The starting design is a nanobody that rests against the strands and adjoining loops of a tRNA_anti-like protein from Flavobacterium, using all three CDRs and part of its framework. All structures and effects described here come from computational prediction and may not hold for real binding.

Target sequence: MKKSFKIGLIGLLLVAVAGYFGYRYVYHSERRDVQKEAAAFTLKALDLHQAFVANTEKANATYLEKATEVSGTVTATEGNQLILDEKVVCISQTPLTTKVGAKVTVKGRVIGYDDFLDEIKMDQCTLIP

Starting nanobody: EVQLVESGGGVVQPGGSLRLSCAASGFIFRKYRMYWYRQAAGIERELIAAILLDNRTAYVDSVKGRFTISRDNSENTMYLQMNSLRAEDTGLYYCARDDGGSVIGGGRLADIWGQGTLVTVSS

Predicted starting complex, target first:
């Protein structure tokens, strides 16, 4: 194989690999890491819920997509979720280690209010010591 | 394998009753919230009832007072008791498991569905 042809094949492979990792890097770097952000808000689960019930449009403008620390009592655990005070659903990528009745603080991203279930949803949640 | 299997559909007269069952297998049933959906011909699938782990239930207005969702965790089975059935209740009824996952914008996302059971309300 001629030296120039071999260099061309290596160059093409490097471009393909760089393209693949460039795609992976852009996609991965578009992922927000909520746990590294300072919390924009710290409040009780019931106060967050009341804000959404009182004025959902204003609460969306204030809290949606924000890193938020929410404190409350665990009222249920379900798969990769826990529920604070029956009102705030805290979704995690891994199971959260806690028990019903525990008083905890959870940090996550507020993603919306479900008026059918009357619940605030948060994702990327972790327990705060 | 994770599965949901509905049963109990059939033909019933207006004002009649049916009880639907959803048998779950392949996962820890008691750890998931569960849903009933229905789909009439030409219409998008509609969430009609939910049952949560803390035993709260929720219903759309069109079925409140007529339908009752329940679960038996020892039998891995969810139920929908449908009373006072109307012609507009005709459709394919699905049970679904909440995925608990990466829902954006506060929506509900079900990850596992049954194949559905047909309910026909006609005279």
């Amino acid at each position: 194989m001629k030296k120039s042809f071999k260099i061309g094949l290596i160059g093409l492979l490097l471009v393909a690999v760089a393209g693949y990792f460039g795609y992976r890097y852009v996609y991965h770097s578009e992922r927000r890491d909520v746990q590294k952000e300072a919390a924009a808000f710290t409040l009780k689960a019931l106060d967050l819920h009341q804000a959404f019930v009182a004025n959902t449009e204003k609460a969306n403008a204030t809290y949606l997509e924000k890193a938020t620390e929410v404190s409350g009592t665990v009222t249920a655990t379900e798969g990769n979720q826990l529920i604070l005070d029956e009102k705030v659903v805290c979704i995690s990528q891994t199971p959260l280690t806690t028990k019903v009745g525990a008083k905890v603080t959870v940090k996550g991203r507020v993603i919306g209010y479900d008026d059918f279930l009357d619940e605030i949803k948060m994702d990327q949640c972790t327990l705060i010591p | 394998e994770v599965q949901l299997v509905e049963s109990g559909g059939g033909v019933v007269q207006p004002g009649g009753s049916l009880r639907l069952s959803c048998a779950a297998s392949g996962f820890i049933f008691r750890k998931y919230r569960m849903y009933w959906y229905r789909q009439a011909a030409g219409i998008e699938r509609e969430l009609i009832a939910a049952i949560l782990l803390d035993n709260r239930t929720a219903y759309v207005d069109s079925v409140k007072g007529r339908f009752t969702i329940s679960r038996d965790n020892s039998e891995n089975t969810m139920y929908l008791q449908m009373n006072s059935l109307r012609a507009e209740d005709t459709g394919l009824y699905y049970c679904a498991r909440d995925d608990g996952g990466s829902v954006i914008g506060g929506g509900r996302l079900a990850d596992i569905w049954g194949q559905g059971t047909l309910v026909t309300v006609s005279s």

Residues are numbered sequentially along each chain, not by an antibody scheme, and every mutation is in the binder. The binder's Leu47, Leu52, Ala58, Val60 and Arg108 gather around a target loop bearing Phe116 and Leu117. Its Arg33 and Arg56 form salt bridges with target Glu119, and its Arg108 forms another with target Asp114. In CDR2, Leu53 lies against target Glu78, while in CDR3, Gly105 and Gly106 make backbone hydrogen bonds with target Ile111.

## Candidate 1: position 53

Introduced into CDR2, Leu53→Phe gives a greatly improved predicted affinity. Where leucine meets only target Glu78, phenylalanine also covers Ala76, Thr77, Gln81 and Ile83, suggesting that a broad, flat ring suits this strand surface. This candidate becomes the working design.

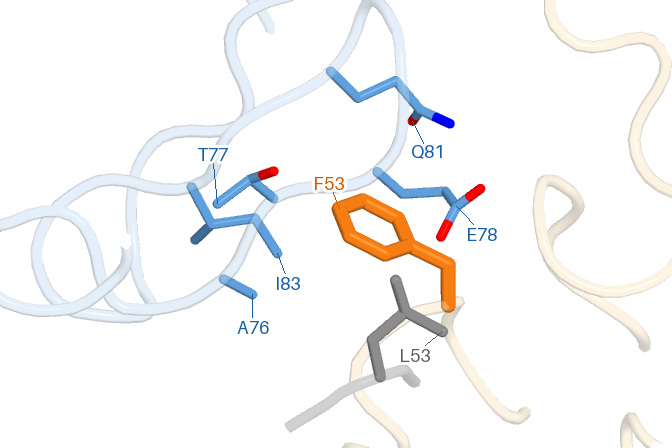
Leu53→Phe beside target Ala76, Glu78, Gln81 and Ile83, with the old side chain gray, the new one orange and target residues blue. Only one of the repeated predictions is pictured each time, with dashes for its possible hydrogen bonds; the description keeps to bonds found in a majority of the models.

## Candidate 2: positions 56 and 105

Swapped into the working design, Arg56→Lys and Gly105→Phe severely impair modelled binding. The lysine keeps a hydrogen bond to the backbone of target Glu86, but loses the Glu119 salt bridge and sits near the target's like-charged Lys87. The phenylalanine forfeits glycine's backbone bond to target Ile111. Either loss could be responsible.

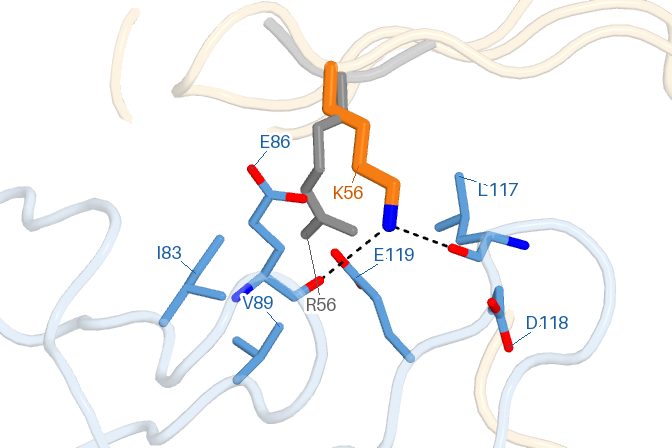
Arg56→Lys with target Glu86, Leu117 and Glu119.

## Candidate 3: position 58

Binding after Ala58→Trp is predicted to be much weaker. This CDR2 alanine fits against target Phe116 and Leu117, where an indole may be too bulky. The candidate cannot be placed reliably on the target, so crowding remains an inference.

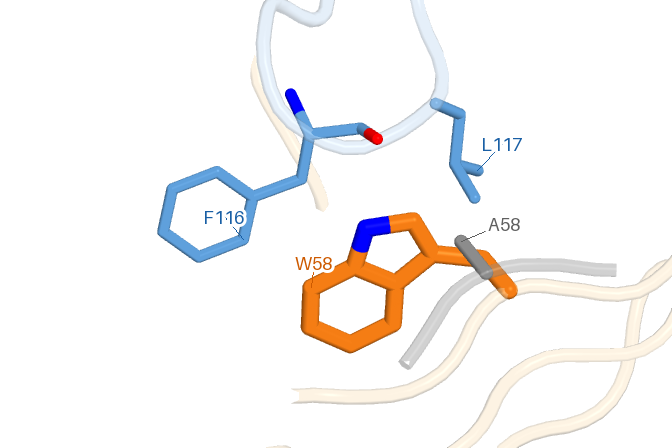
Ala58→Trp with target Phe116 and Leu117.

## Candidate 4: positions 105 and 108

Together in CDR3, Gly105→Thr and Arg108→Asn give a heavily compromised computed affinity. Threonine loses the backbone bond to target Ile111, which may depend on glycine's flexibility. The short, neutral asparagine reduces the salt bridge with target Asp114 to a hydrogen bond and no longer reaches Phe116.

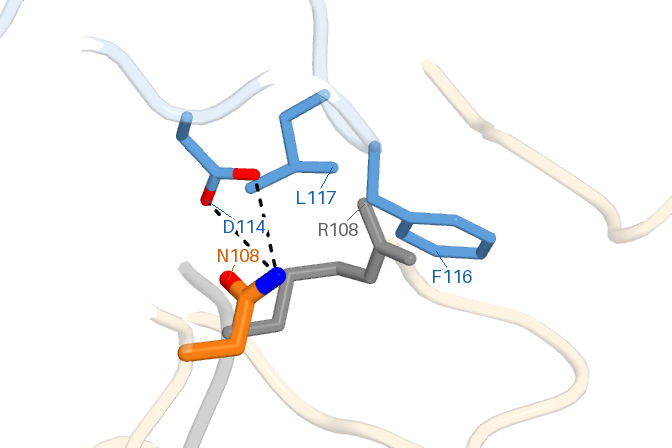
Arg108→Asn with target Asp114, Phe116 and Leu117.

## Candidate 5: positions 30 and 106

Placed in the working design, Arg30→Ser and Gly106→Phe sharply weaken predicted binding. Serine removes a CDR1 salt bridge to target Glu78. The glycine only grazes the target strand from Ile111 to Asp114, and the ring replacing it finds no lasting contact in compensation.

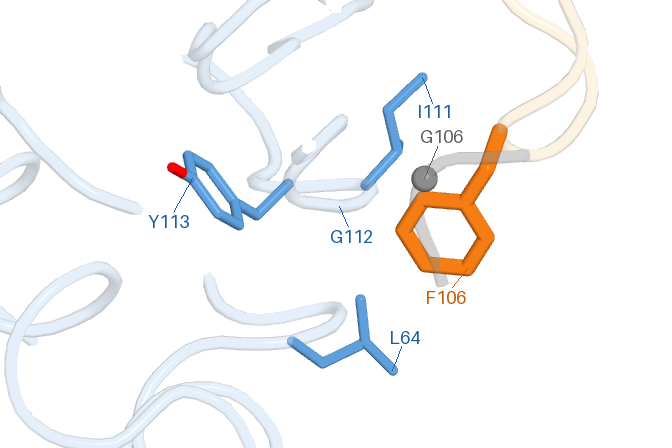
Gly106→Phe with target Leu64, Ile111, Gly112 and Tyr113.

## Candidate 6: positions 52 and 56

After Leu52→Phe and Arg56→Met, binding is expected to fall steeply. The first enlarges a side chain already touching target Leu117, and the second removes a charge paired with target Glu119. No dependable pose emerges, leaving the new contacts unknown.

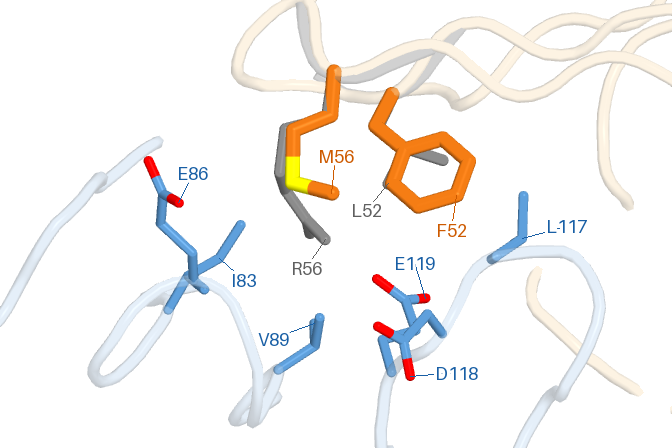
Leu52→Phe and Arg56→Met, laid onto the earlier design's pose, with target Glu86, Leu117 and Glu119.

## Candidate 7: positions 31 and 102

Introduced together, Lys31→Asn and Ser102→Tyr give a lower predicted affinity. In CDR1, lysine leans on target Glu78 and makes a backbone hydrogen bond to Gln81, whereas asparagine hardly reaches either. Tyrosine preserves serine's contact with target Ile111 and its hydrogen bond to Asp123, so the visible loss lies at position 31, although neither mutation is isolated.

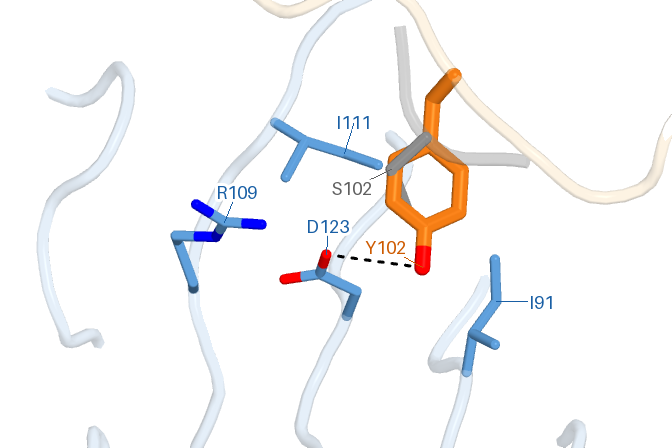
Ser102→Tyr with target Ile91, Arg109, Ile111 and Asp123.

## Candidate 8: positions 102 and 108

Swapped into CDR3, Ser102→Ile and Arg108→Tyr impair modelled binding. Isoleucine stays against target Ile111 but has no hydroxyl to offer Asp123. Tyrosine gives up arginine's salt bridge to target Asp114 and its contact with Phe116, so a ring seems a poor substitute for the long cation.

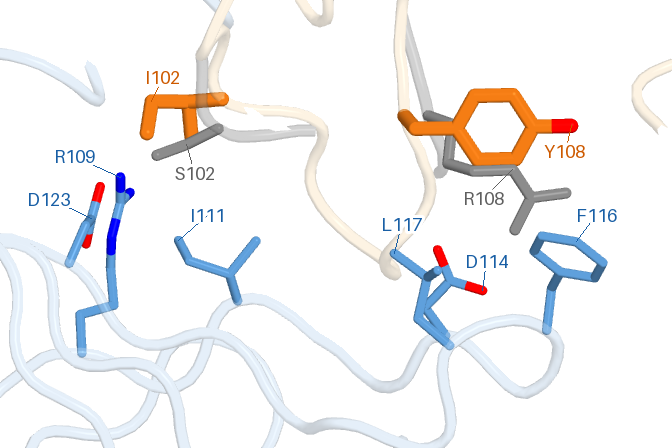
Ser102→Ile and Arg108→Tyr with target Ile111, Asp114, Phe116 and Asp123.

## Candidate 9: position 54

Predicted binding after Asp54→Leu is greatly reduced. The CDR2 aspartate nestles against target Ala76 and Ile83, while leucine, though more hydrophobic, merely brushes target Thr75 and Glu86. Binder Arg30 also loses its salt bridge and Phe53 part of its footprint, suggesting that aspartate helps seat this region.

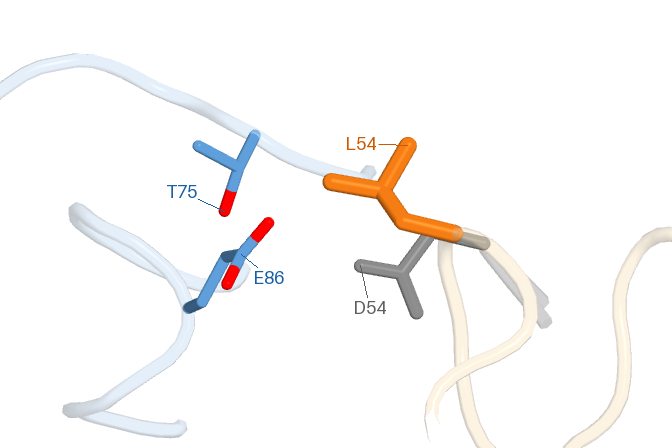
Asp54→Leu with target Thr75 and Glu86, the old binder laid onto the new pose.

## Candidate 10: positions 54 and 104

In combination, Asp54→Gly and Ile104→Leu give a far lower computed affinity. Glycine abandons target Ala76 and Ile83, and leucine loses isoleucine's hold on target Leu64 and Glu65. The pose shifts, and binder Arg30 and Phe53 shed the same contacts as in the previous candidate, consistent with a positioning role for Asp54.

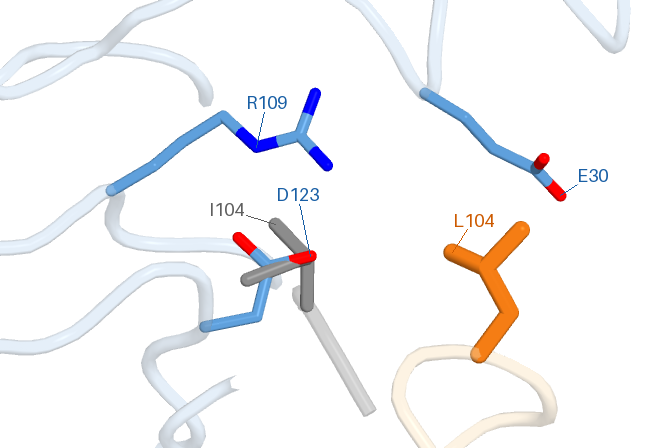
Ile104→Leu with target Glu30, Arg109 and Asp123, the old binder laid onto the new pose.

## Candidate 11: positions 52 and 58

Made in the working design, Leu52→Ala and Ala58→Leu strongly impair predicted binding. The new alanine nearly loses touch with target Leu117, while the new leucine meets the same target residues as before, Phe116 and Leu117. Bulk apparently cannot be traded between these sites, even though additional salt bridges form elsewhere.

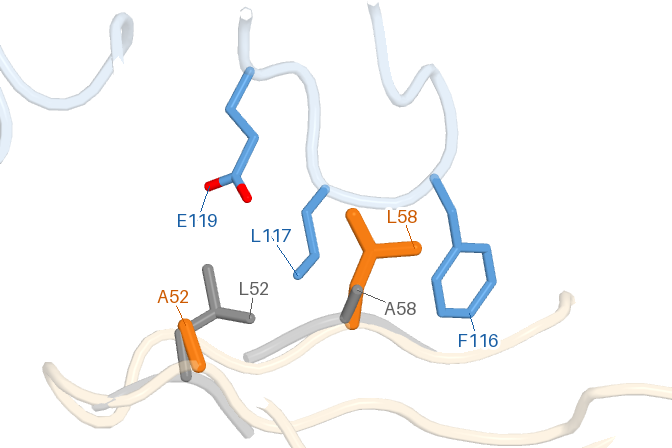
Leu52→Ala and Ala58→Leu with target Phe116, Leu117 and Glu119.

## Candidate 12: position 102

Binding after Ser102→Arg is computed to be weaker. Arginine gains a salt bridge to target Glu65 but leaves serine's partners, Ile111 and Asp123, and binder Ile104 slips off target Leu64. The new charge pair seems not to repay those losses.

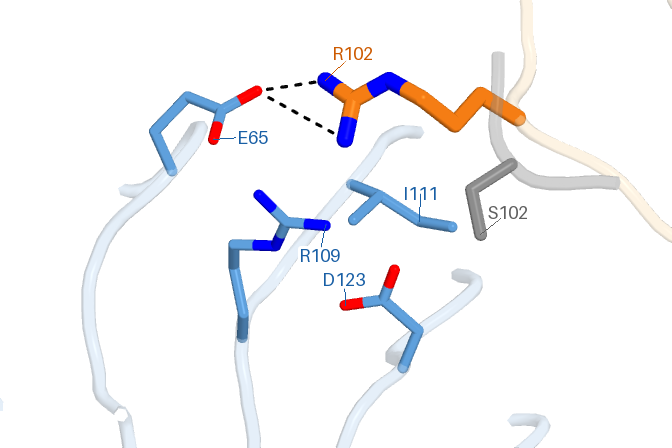
Ser102→Arg with target Glu65, Arg109, Ile111 and Asp123.

## Candidate 13: positions 33 and 53

Introduced into the binder, Arg33→Tyr and Phe53→Trp give an improved predicted affinity. Tyrosine exchanges the salt bridge with target Glu119 for a hydrogen bond, lies against Leu117 and Glu119, and removes a positive charge from beside target Lys121. Tryptophan covers the same patch as phenylalanine and adds a hydrogen bond to target Gln81, presumably through its ring NH. Either or both may supply the gain, and both enter the working design.

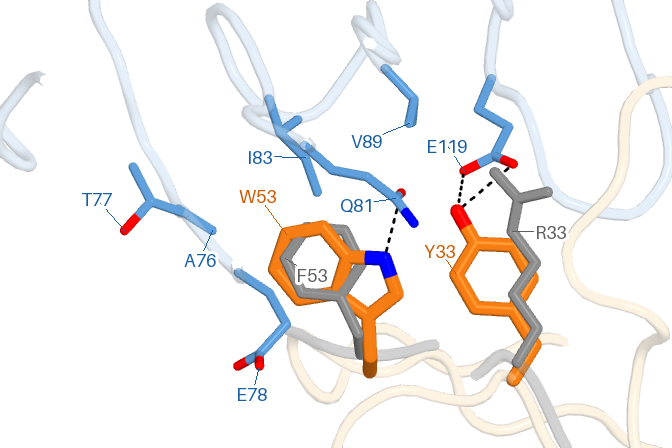
Arg33→Tyr and Phe53→Trp with target Ala76, Glu78, Gln81, Ile83 and Glu119.

## Candidate 14: positions 58 and 102

Swapped into this new working design, Ala58→Trp and Ser102→Asn severely weaken modelled binding. Tryptophan keeps alanine's partners and bonds to the backbone of target Phe116, but binder Val60 loses its contact with that residue, perhaps through crowding. Asparagine also lets go of target Ile111.

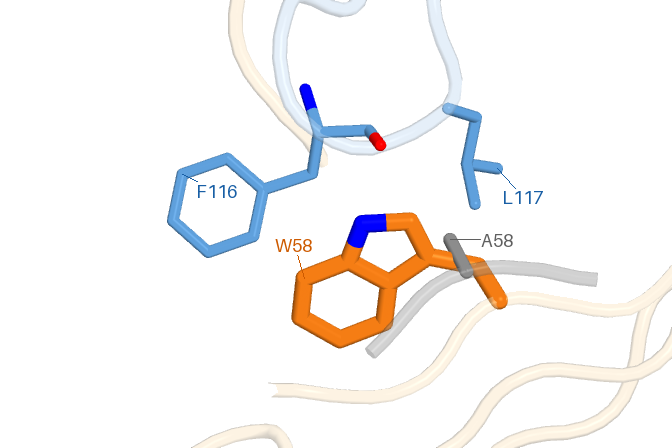
Ala58→Trp beside target Phe116 and Leu117.

## Candidate 15: positions 102 and 107

After Ser102→Met and Gly107→Leu, expected binding is reduced. Methionine retains contact with target Ile111, while leucine finds no stable partner where glycine skims target Asp114. These local changes explain little, though binder Ala58 also parts from target Leu117, and binder Ile104 from target Glu65.

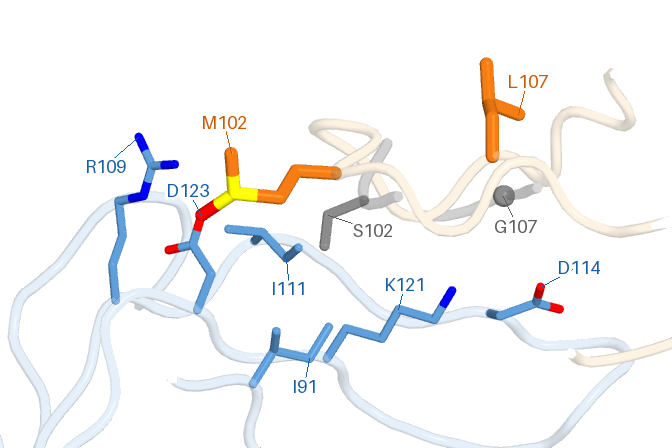
Ser102→Met and Gly107→Leu with target Ile111, Asp114, Lys121 and Asp123.

## Candidate 16: positions 50 and 107

Introduced as a pair, Ala50→Val and Gly107→Leu give a much poorer predicted affinity. Both turn glancing contacts into closer ones, valine with target Phe116 and Leu117, and leucine with target Ile111 through Tyr113. However, binder Ala58, Gly101 and Ile104 lose contacts with target Leu117, Lys121 and Leu64, respectively, so the added bulk may displace its neighbours.

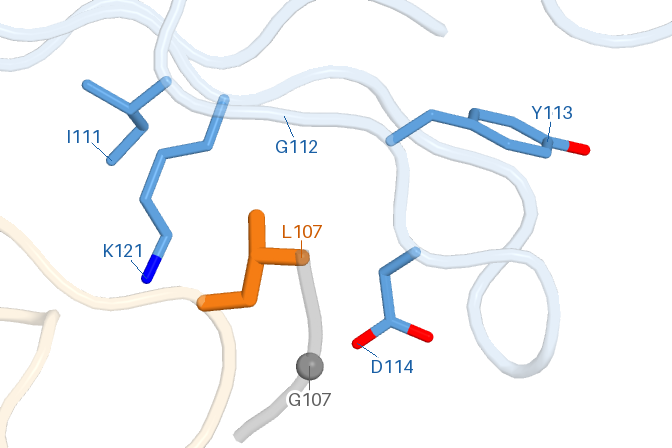
Gly107→Leu with target Ile111, Gly112, Tyr113 and Lys121.

## The resulting design and the target's preferences

The best design is candidate 13. It differs from the start by Arg33→Tyr and Leu53→Trp and is predicted to bind far better, with a confidently modelled interface.

Final nanobody: EVQLVESGGGVVQPGGSLRLSCAASGFIFRKYYMYWYRQAAGIERELIAAILWDNRTAYVDSVKGRFTISRDNSENTMYLQMNSLRAEDTGLYYCARDDGGSVIGGGRLADIWGQGTLVTVSS

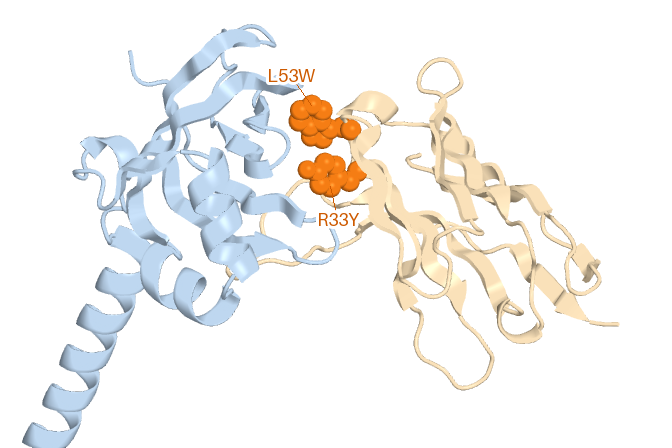
The final complex, with the target pale blue, the binder pale orange and the side chains changed by Arg33→Tyr and Leu53→Trp as orange spheres.

The predictions most clearly favor a large aromatic at binder position 53, spread over the target strands around Ala76, Gln81 and Ile83. Tryptophan there does best in company with Tyr33, which faces target Leu117 and Glu119. They also favor keeping Asp54 beside that ring, and Leu52 and a small Ala58 against the target's Phe116–Leu117 loop, which the untested framework residues Leu47 and Val60 also touch.

On the less direct evidence of paired mutations, binder arginines at 30, 56 and 108 are preferred opposite target Glu78, Glu119 and Asp114, respectively. In CDR3, the predictions favor a compact Ser102, Ile104 against target Leu64, and glycines at 105 to 107, where the backbone approaches target Ile111. They argue against removing those arginines or adding bulk at position 58 or within the glycine run, where any new contacts tend to come at the expense of existing ones.